The target was a quercetin dioxygenase-like cupin family protein.

Target sequence: MLDKESMSGVDEHGSQDGTGPRMLADIKPPFVPEGASAMTVVVEWPPGHPGTPPHRHSGPCFGYVTEGAVRWELEGEPERVIKAGETFWEPGGDVIHYQNGNALSDTPAKYVVIMLCAPGRPMLTLVEEEELSKRAHLRAPRPSAD

Starting binder sequence: MYDEFVKEILKKKEWTKEELLKLFEKYNIKYLKYKTGYFAQVNTTEGIYYLFLVKKGKDIAELFTFLQN

The predicted pose of the binder on its target:
Amino acid sequence: MLDKESMSGVDEHGSQDGTGPRMLADIKPPFVPEGASAMTVVVEWPPGHPGTPPHRHSGPCFGYVTEGAVRWELEGEPERVIKAGETFWEPGGDVIHYQNGNALSDTPAKYVVIMLCAPGRPMLTLVEEEELSKRAHLRAPRPSAD
Amino acid sequence: MYDEFVKEILKKKEWTKEELLKLFEKYNIKYLKYKTGYFAQVNTTEGIYYLFLVKKGKDIAELFTFLQN
Repeated sequence: MLDKESMSGVDEHGSQDGTGPRMLADIKPPFVPEGASAMTVVVEWPPGHPGTPPHRHSGPCFGYVTEGAVRWELEGEPERVIKAGETFWEPGGDVIHYQNGNALSDTPAKYVVIMLCAPGRPMLTLVEEEELSKRAHLRAPRPSAD
Repeated sequence: MYDEFVKEILKKKEWTKEELLKLFEKYNIKYLKYKTGYFAQVNTTEGIYYLFLVKKGKDIAELFTFLQN
């Protein structure tokens, strides 16, 4: 058995020997709706697809990108790209989810998301342009225009 | 319930802006307009349909759908 502490190149998020369980995330969401259902959805966006318009969820969501890359933006945080093999999460509630589209122009993006939805509520609720305008000051600066 | 609207909009994948606006008016559909296109969410006897109409050029939108039941 080769057990060296100095092995370089190990992913900080938990690569060890490449087998067995490997932790990708350990999230403590700010709330979970009472009586929530766990709705699991697989999403595929064609190359360049903009994804869902700005929206909210009634509870936290957790996911994993299986193929390609997703452009990801939550209110109050800079946009980023989530690649295949990486996880993501969002708190739900009042937080607006601005972007979830395909970050690549030539490859599909695929991901699985588990949404903890409040009973009897829709999977997501779109945010109207009037409210988006009122909340624009909470949005982090972006590297380019939409 | 918006079952007939859904039957009609699912008939094709691509729609002109003029066709969409006429269809939305015909069935009294509340929709939201974004830079990327139009979005509508309607209740049917099957469940909630989410309709993403994504611009694919100046005058055409491509329909993507999801049913929550």

All structures and changes in binding were computed predictions, not measurements.

## Mutant 1: F52->W

Binder F52, on strand 3, rested against target T52. The modeled complex suggested that tryptophan here greatly tightened binding relative to the starting design, and this mutant became the running best. W52 packed against target W45 and hydrogen-bonded to target T52. The indole probably suited this site because it offered both a broader aromatic face and an NH donor.

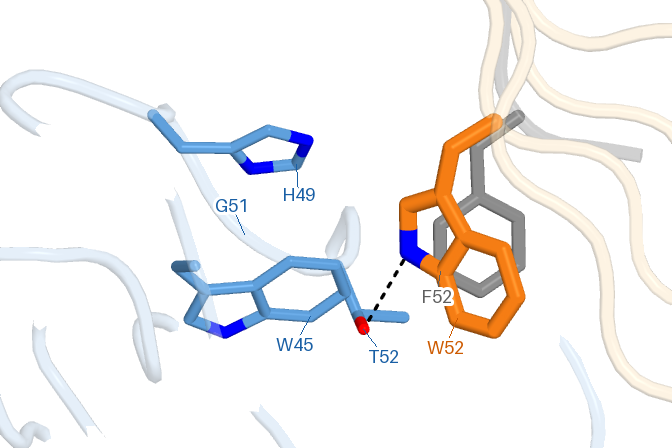
F52->W near target W45, H49, G51 and T52, with the old side chain gray, the new one orange and target residues blue. In every panel, a dashed line is a polar contact in that particular model; a bond that most other predictions lack is treated as absent in the text.

## Mutant 2: F39->W

Binder F39, on strand 2, touched target P53, L124 and L126. Given F39->W, binding was expected to improve, and the edit was carried forward. W39 kept those contacts and reached target T52, while binder Y34 gained target P54 and binder Y50 lost target L124. In this background, the larger ring may have buried more surface.

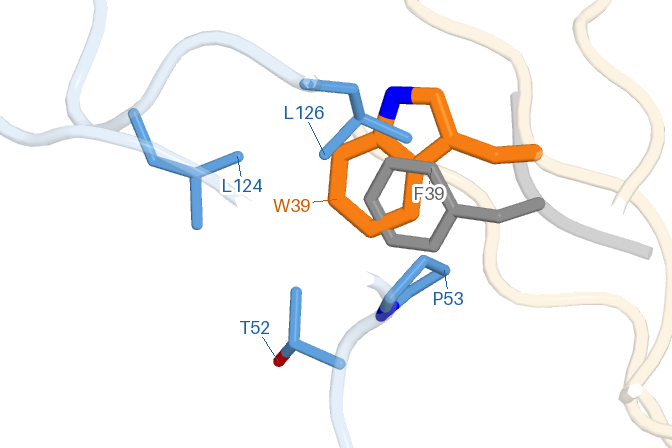
F39->W beside target T52, P53, L124 and L126.

## Mutant 3: W39->F/N43->E/T65->V

Binder W39 spanned target T52, P53, L124 and L126, whereas binder N43 (strand 2) and T65 (strand 4) had no stable target contacts. The mutant was predicted to associate less readily than the running best and was dropped. F39 touched only target P53 and L126, and E43 and V65 stayed off the interface. Reversing the previous gain plausibly contributed, although the edits were not separated.

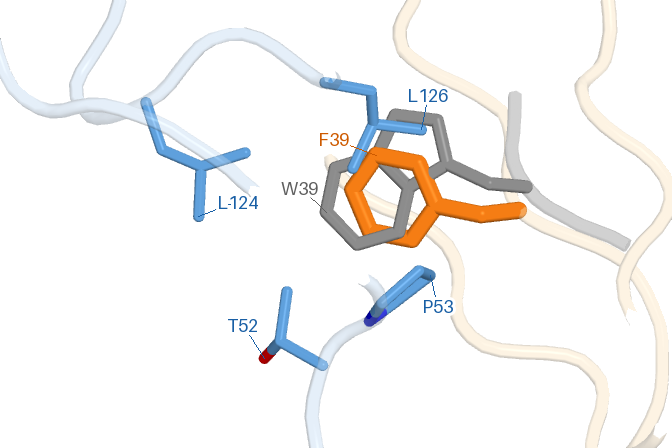
W39->F beside target T52, P53, L124 and L126.

## Mutant 4: K35->P

K35 sat in a binder loop without lasting target contact. Set against the running best, the proline mutant was about equal in predicted binding and was not kept. P35 also made no steady contact. Neighboring Y34 lost its hydrogen bond to the backbone of target V127, apparently at little net cost.

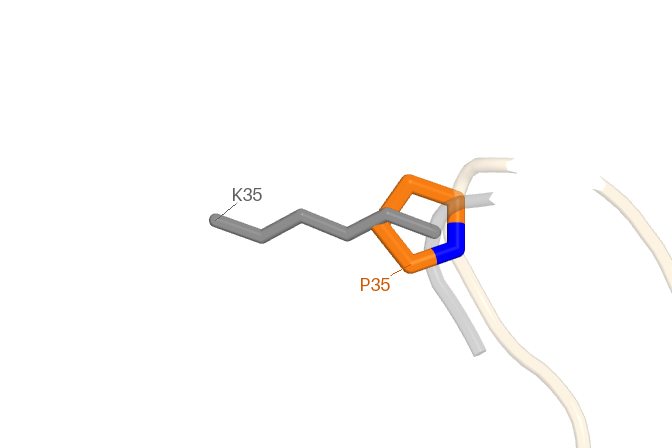
K35->P, with no target residue close enough to draw.

## Mutant 5: L32->M/F64->M/Q68->Y

Binder loop residue L32 touched target L126 and E128. On strand 4, F64 met target P46 and H49, while Q68 lay against target M39, P122 and M123 and hydrogen-bonded to the M123 backbone. With these edits in place, the binder was predicted to fall far short of the running best, which stood.

Both methionines preserved the old contacts, and M64 added target W45, but Y68 retained only target M39. Losing glutamine's backbone bond and packing was a likely cause, though the flexible methionines may also have carried a cost.

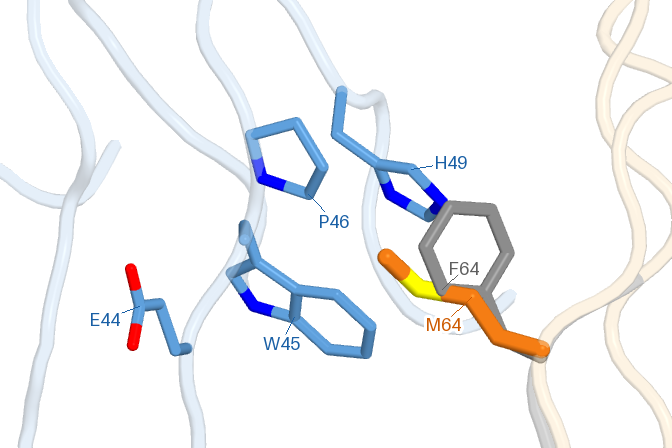
F64->M near target E44, W45, P46 and H49.

## Mutant 6: K35->P/W39->F/V54->T

Binder K35 had no steady partner, W39 covered target T52, P53, L124 and L126, and V54, on binder strand 3, touched target H49 and P50. Modeling suggested that the combination tightened binding, and all three edits entered the running best.

T54 kept valine's contacts and added a hydrogen bond to target H49. F39 touched target L124 and L126, and P35 remained off the interface. Binder Y50 regained target L124, and binder F64 gained target W45. Threonine, similar to valine in shape but bearing a hydroxyl, may have helped offset the smaller ring at 39, but its effect was not isolated.

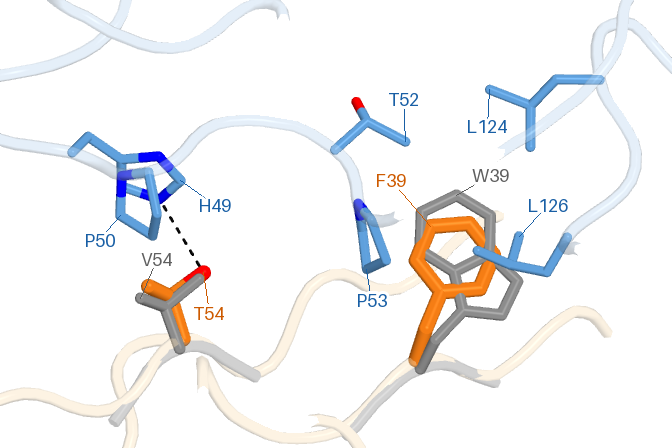
W39->F/V54->T with target H49, P50, T52, P53, L124 and L126.

## Mutant 7: K30->V

Binder loop residue K30 only grazed target E128. Given valine here, expected binding was essentially unaltered, and the edit was left behind. V30 found no stable partner, while binder F66 gained target M39. The glancing lysine contact probably contributed little, despite the opposite charges.

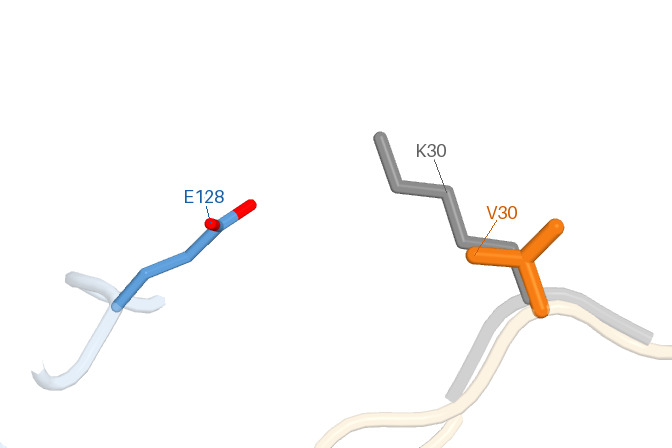
K30->V near target E128.

## Mutant 8: W52->T

Binder W52 packed against target W45 and T52 and hydrogen-bonded to the latter. The threonine mutant was predicted to associate far less readily than the running best and was discarded. It could not be placed reliably on the target, so its contacts were unknown. Threonine could form hydrogen bonds but presumably lacked the indole's reach and surface.

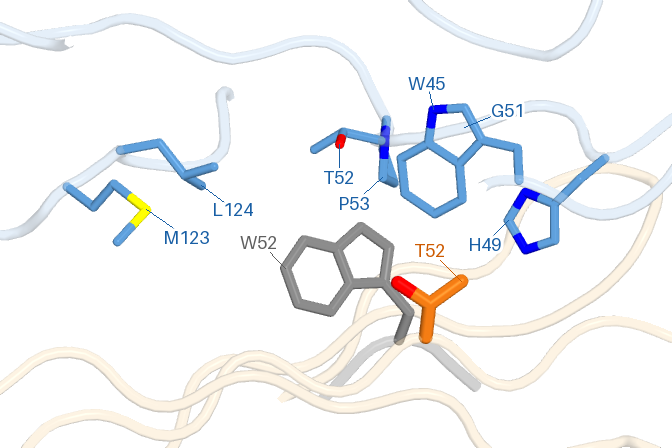
Binder edit W52->T with target W45, H49, G51, T52, P53, M123 and L124.

## Mutant 9: L32->K/Q41->V/F66->L

Binder L32 touched target L126 and E128, Q41 (strand 2) brushed target P122 and L124, and F66 (strand 4) rested on target V41 and M123. The mutant's computed binding was inferior to that of the running best, which was retained.

K32 kept only target L126 rather than pairing with E128, binder V41 had no steady contact, and L66 kept both partners. Among other shifts, binder Y34 lost target L126 and its bond to V127. Poorer nonpolar packing at 32 or 66 could have explained the decline.

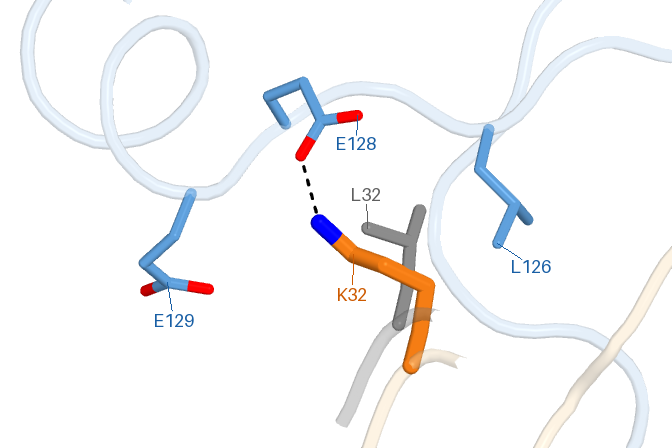
L32->K beside target L126, E128 and E129.

## Mutant 10: T36->Y/W52->S/T54->H

Binder loop residue T36 touched target P50, W52 engaged target W45 and T52, and T54 engaged target H49 and P50. With these edits, the binder greatly underperformed the running best in the prediction and was set aside.

The binder shifted on the target. Y36 spread across target G48, H49 and P50, but S52 made no stable contact and H54 merely skimmed target P46 and H49. The new loop contacts apparently could not replace the packing and hydrogen bonds lost from strand 3.

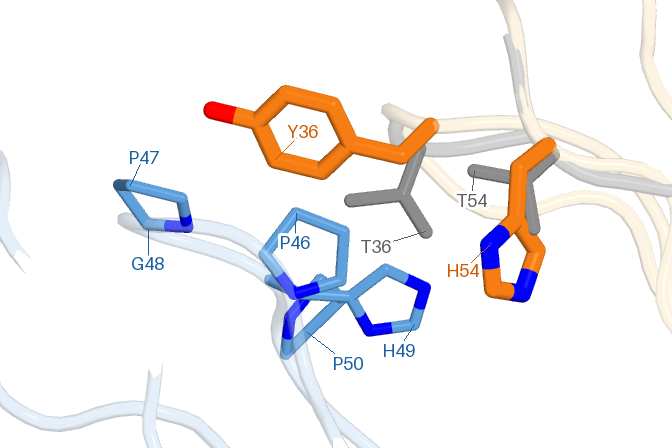
T36->Y/T54->H near target P46, P47, G48, H49 and P50, with the old binder overlaid on the new pose.

## Mutant 11: Q68->I

Binder Q68 touched target M39, P122 and M123 and hydrogen-bonded to the backbones of R121 and M123. The modeled complex suggested that isoleucine loosened binding versus the running best, so glutamine stayed. I68 touched only target M39 and M123, and binder I48 lost target P122. As with tyrosine earlier, the likely deficit was the missing amide, which suited this exposed backbone.

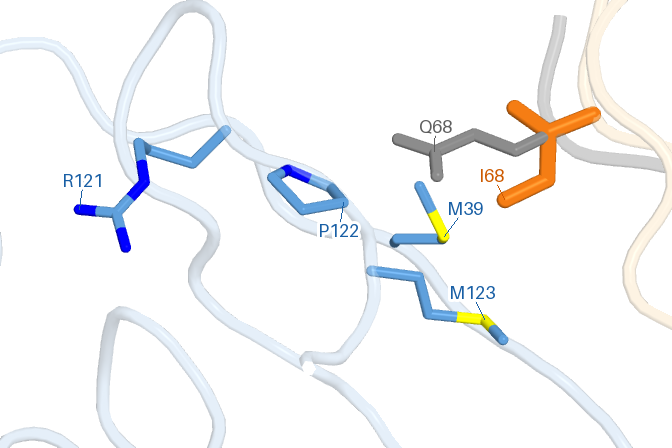
Q68->I with target M39, R121, P122 and M123.

## Mutant 12: G57->N

G57 lay in a binder loop with no persistent target contact. Given asparagine here, binding was expected to be about the same, and the running best stood. N57 likewise found no partner, which probably explained the tolerance.

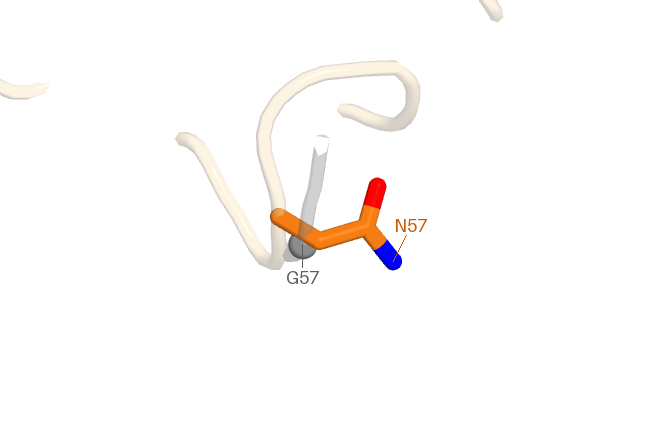
G57->N, with no target residue near enough to show.

## Mutant 13: F66->N

Binder F66 covered target V41 and M123. The asparagine mutant was predicted to bind much less readily than the running best and was rejected. N66 retained only target M123, and binder F64 lost target W45. A small polar amide was probably a poor cover for this hydrophobic patch.

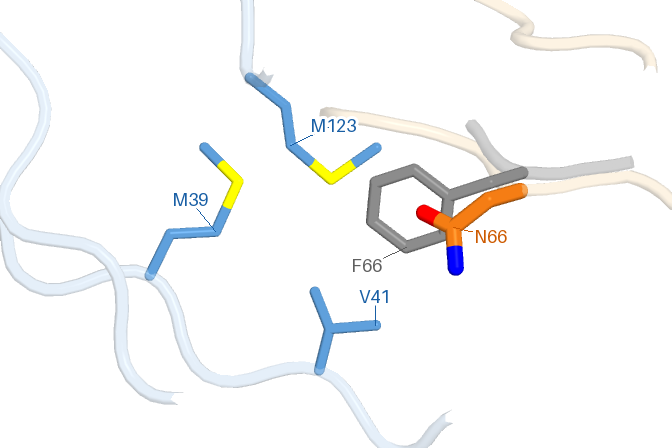
F66->N beside target M39, V41 and M123.

## Mutant 14: T45->S/I60->T/T65->V

Binder T45, in a loop, and I60 and T65, on strand 4, all lacked steady target contacts. Against the running best, predicted binding was inferior, and the edits were dropped. The new residues also stayed off the interface, although binder Y34 lost target P54 and its bond to V127. Contacts at the edited positions did not explain the result; an indirect effect on the fold was possible.

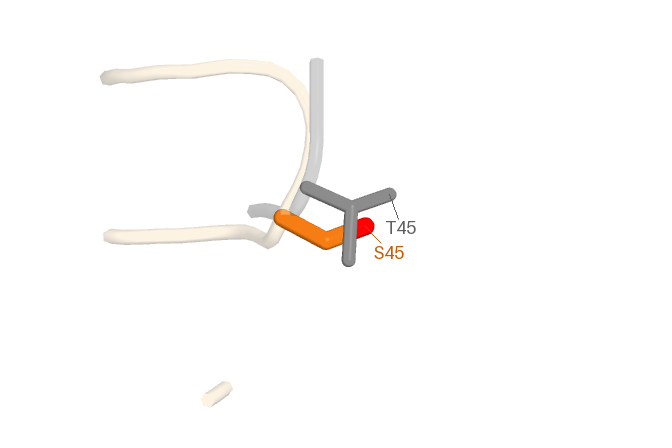
T45->S, with no target residue close enough to appear.

## Mutant 15: F39->V/I48->E/T54->V

Binder F39 touched target L124 and L126, I48 (strand 3) rested on target P122, and T54 touched target H49 and P50, hydrogen-bonding to H49. With these edits, the binder was predicted to trail the running best by a wide margin and was not kept.

Binder V39 met target P53 and L126, E48 scarcely reached target P122, and V54 kept its packing without the hydrogen bond. Binder W52 also lost target W45 and its bond to target T52. The damage seemed to be spread over several sites, including the unedited tryptophan.

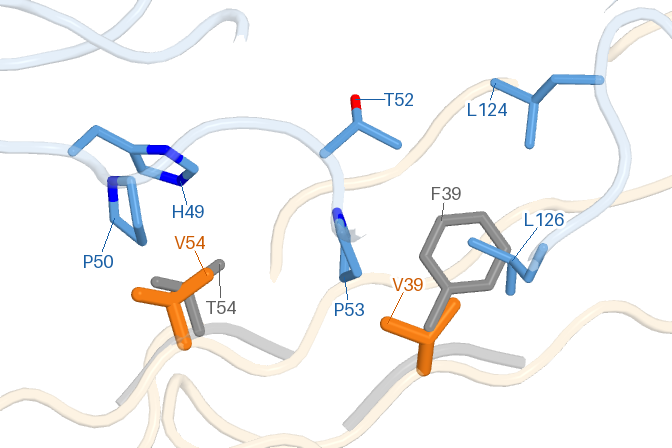
F39->V/T54->V with target H49, P50, T52, P53, L124 and L126.

## Mutant 16: L32->I/I48->M/F64->I

Binder L32 touched target L126 and E128, I48 met target P122, and F64 covered target W45, P46 and H49. Modeling suggested that these edits loosened binding, so the running best remained. I32 lost target E128, M48 only grazed target P122, and I64 lost target H49. Binder Y34 also shed several contacts. All three replacements were hydrophobic, suggesting that shape mattered as well.

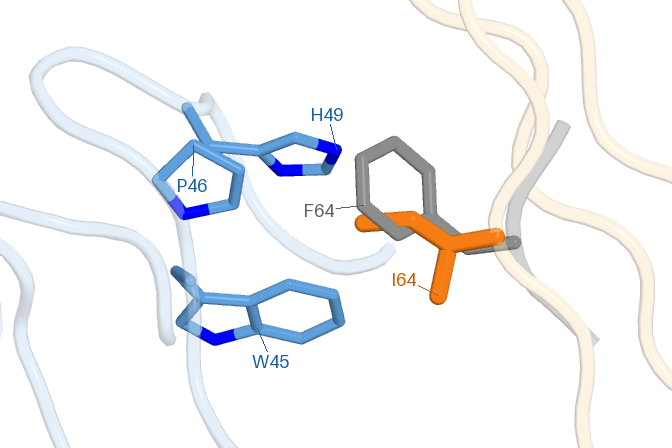
F64->I near target W45, P46 and H49.

## The final design and what the target favored

Mutant 6 was the overall best, with a confidently modeled interface and far better predicted binding than the start. Because position 39 had returned to phenylalanine, its net edits were K35->P/F52->W/V54->T.

Final binder sequence: MYDEFVKEILKKKEWTKEELLKLFEKYNIKYLKYPTGYFAQVNTTEGIYYLWLTKKGKDIAELFTFLQN

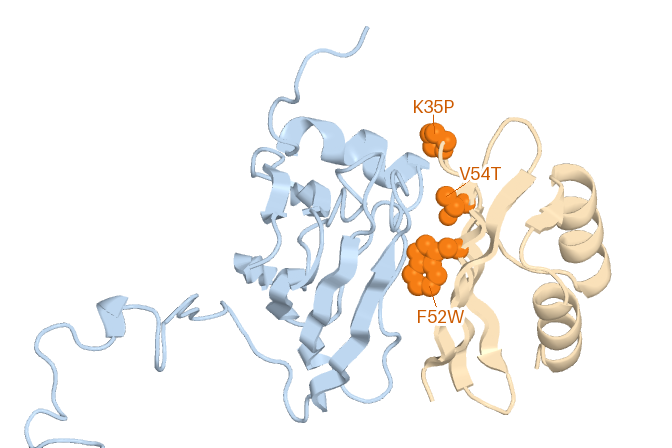
The final complex, with the target pale blue, the binder pale orange and side chains that differ from the start as orange spheres.

The predictions most clearly favored tryptophan at binder position 52 against target W45 and T52, a large hydrophobic side chain at 66 over target V41 and M123, and glutamine at 68 to bond with the target backbone at R121 and M123. Single edits supported each preference.

Evidence mostly from combined edits favored threonine at binder position 54 beside target H49, an aromatic ring at 39 over target L124 and L126, and retention of binder L32, I48 and F64. Binder Y34 and Y50 supplied packing and hydrogen bonds to the target backbone but were never varied. Single edits at binder loop positions 30, 35 and 57 mattered little. The predictions disfavored small residues at 52, a small polar residue at 66 and loss of the amide at 68, and, less certainly, charged residues at 32 or 48.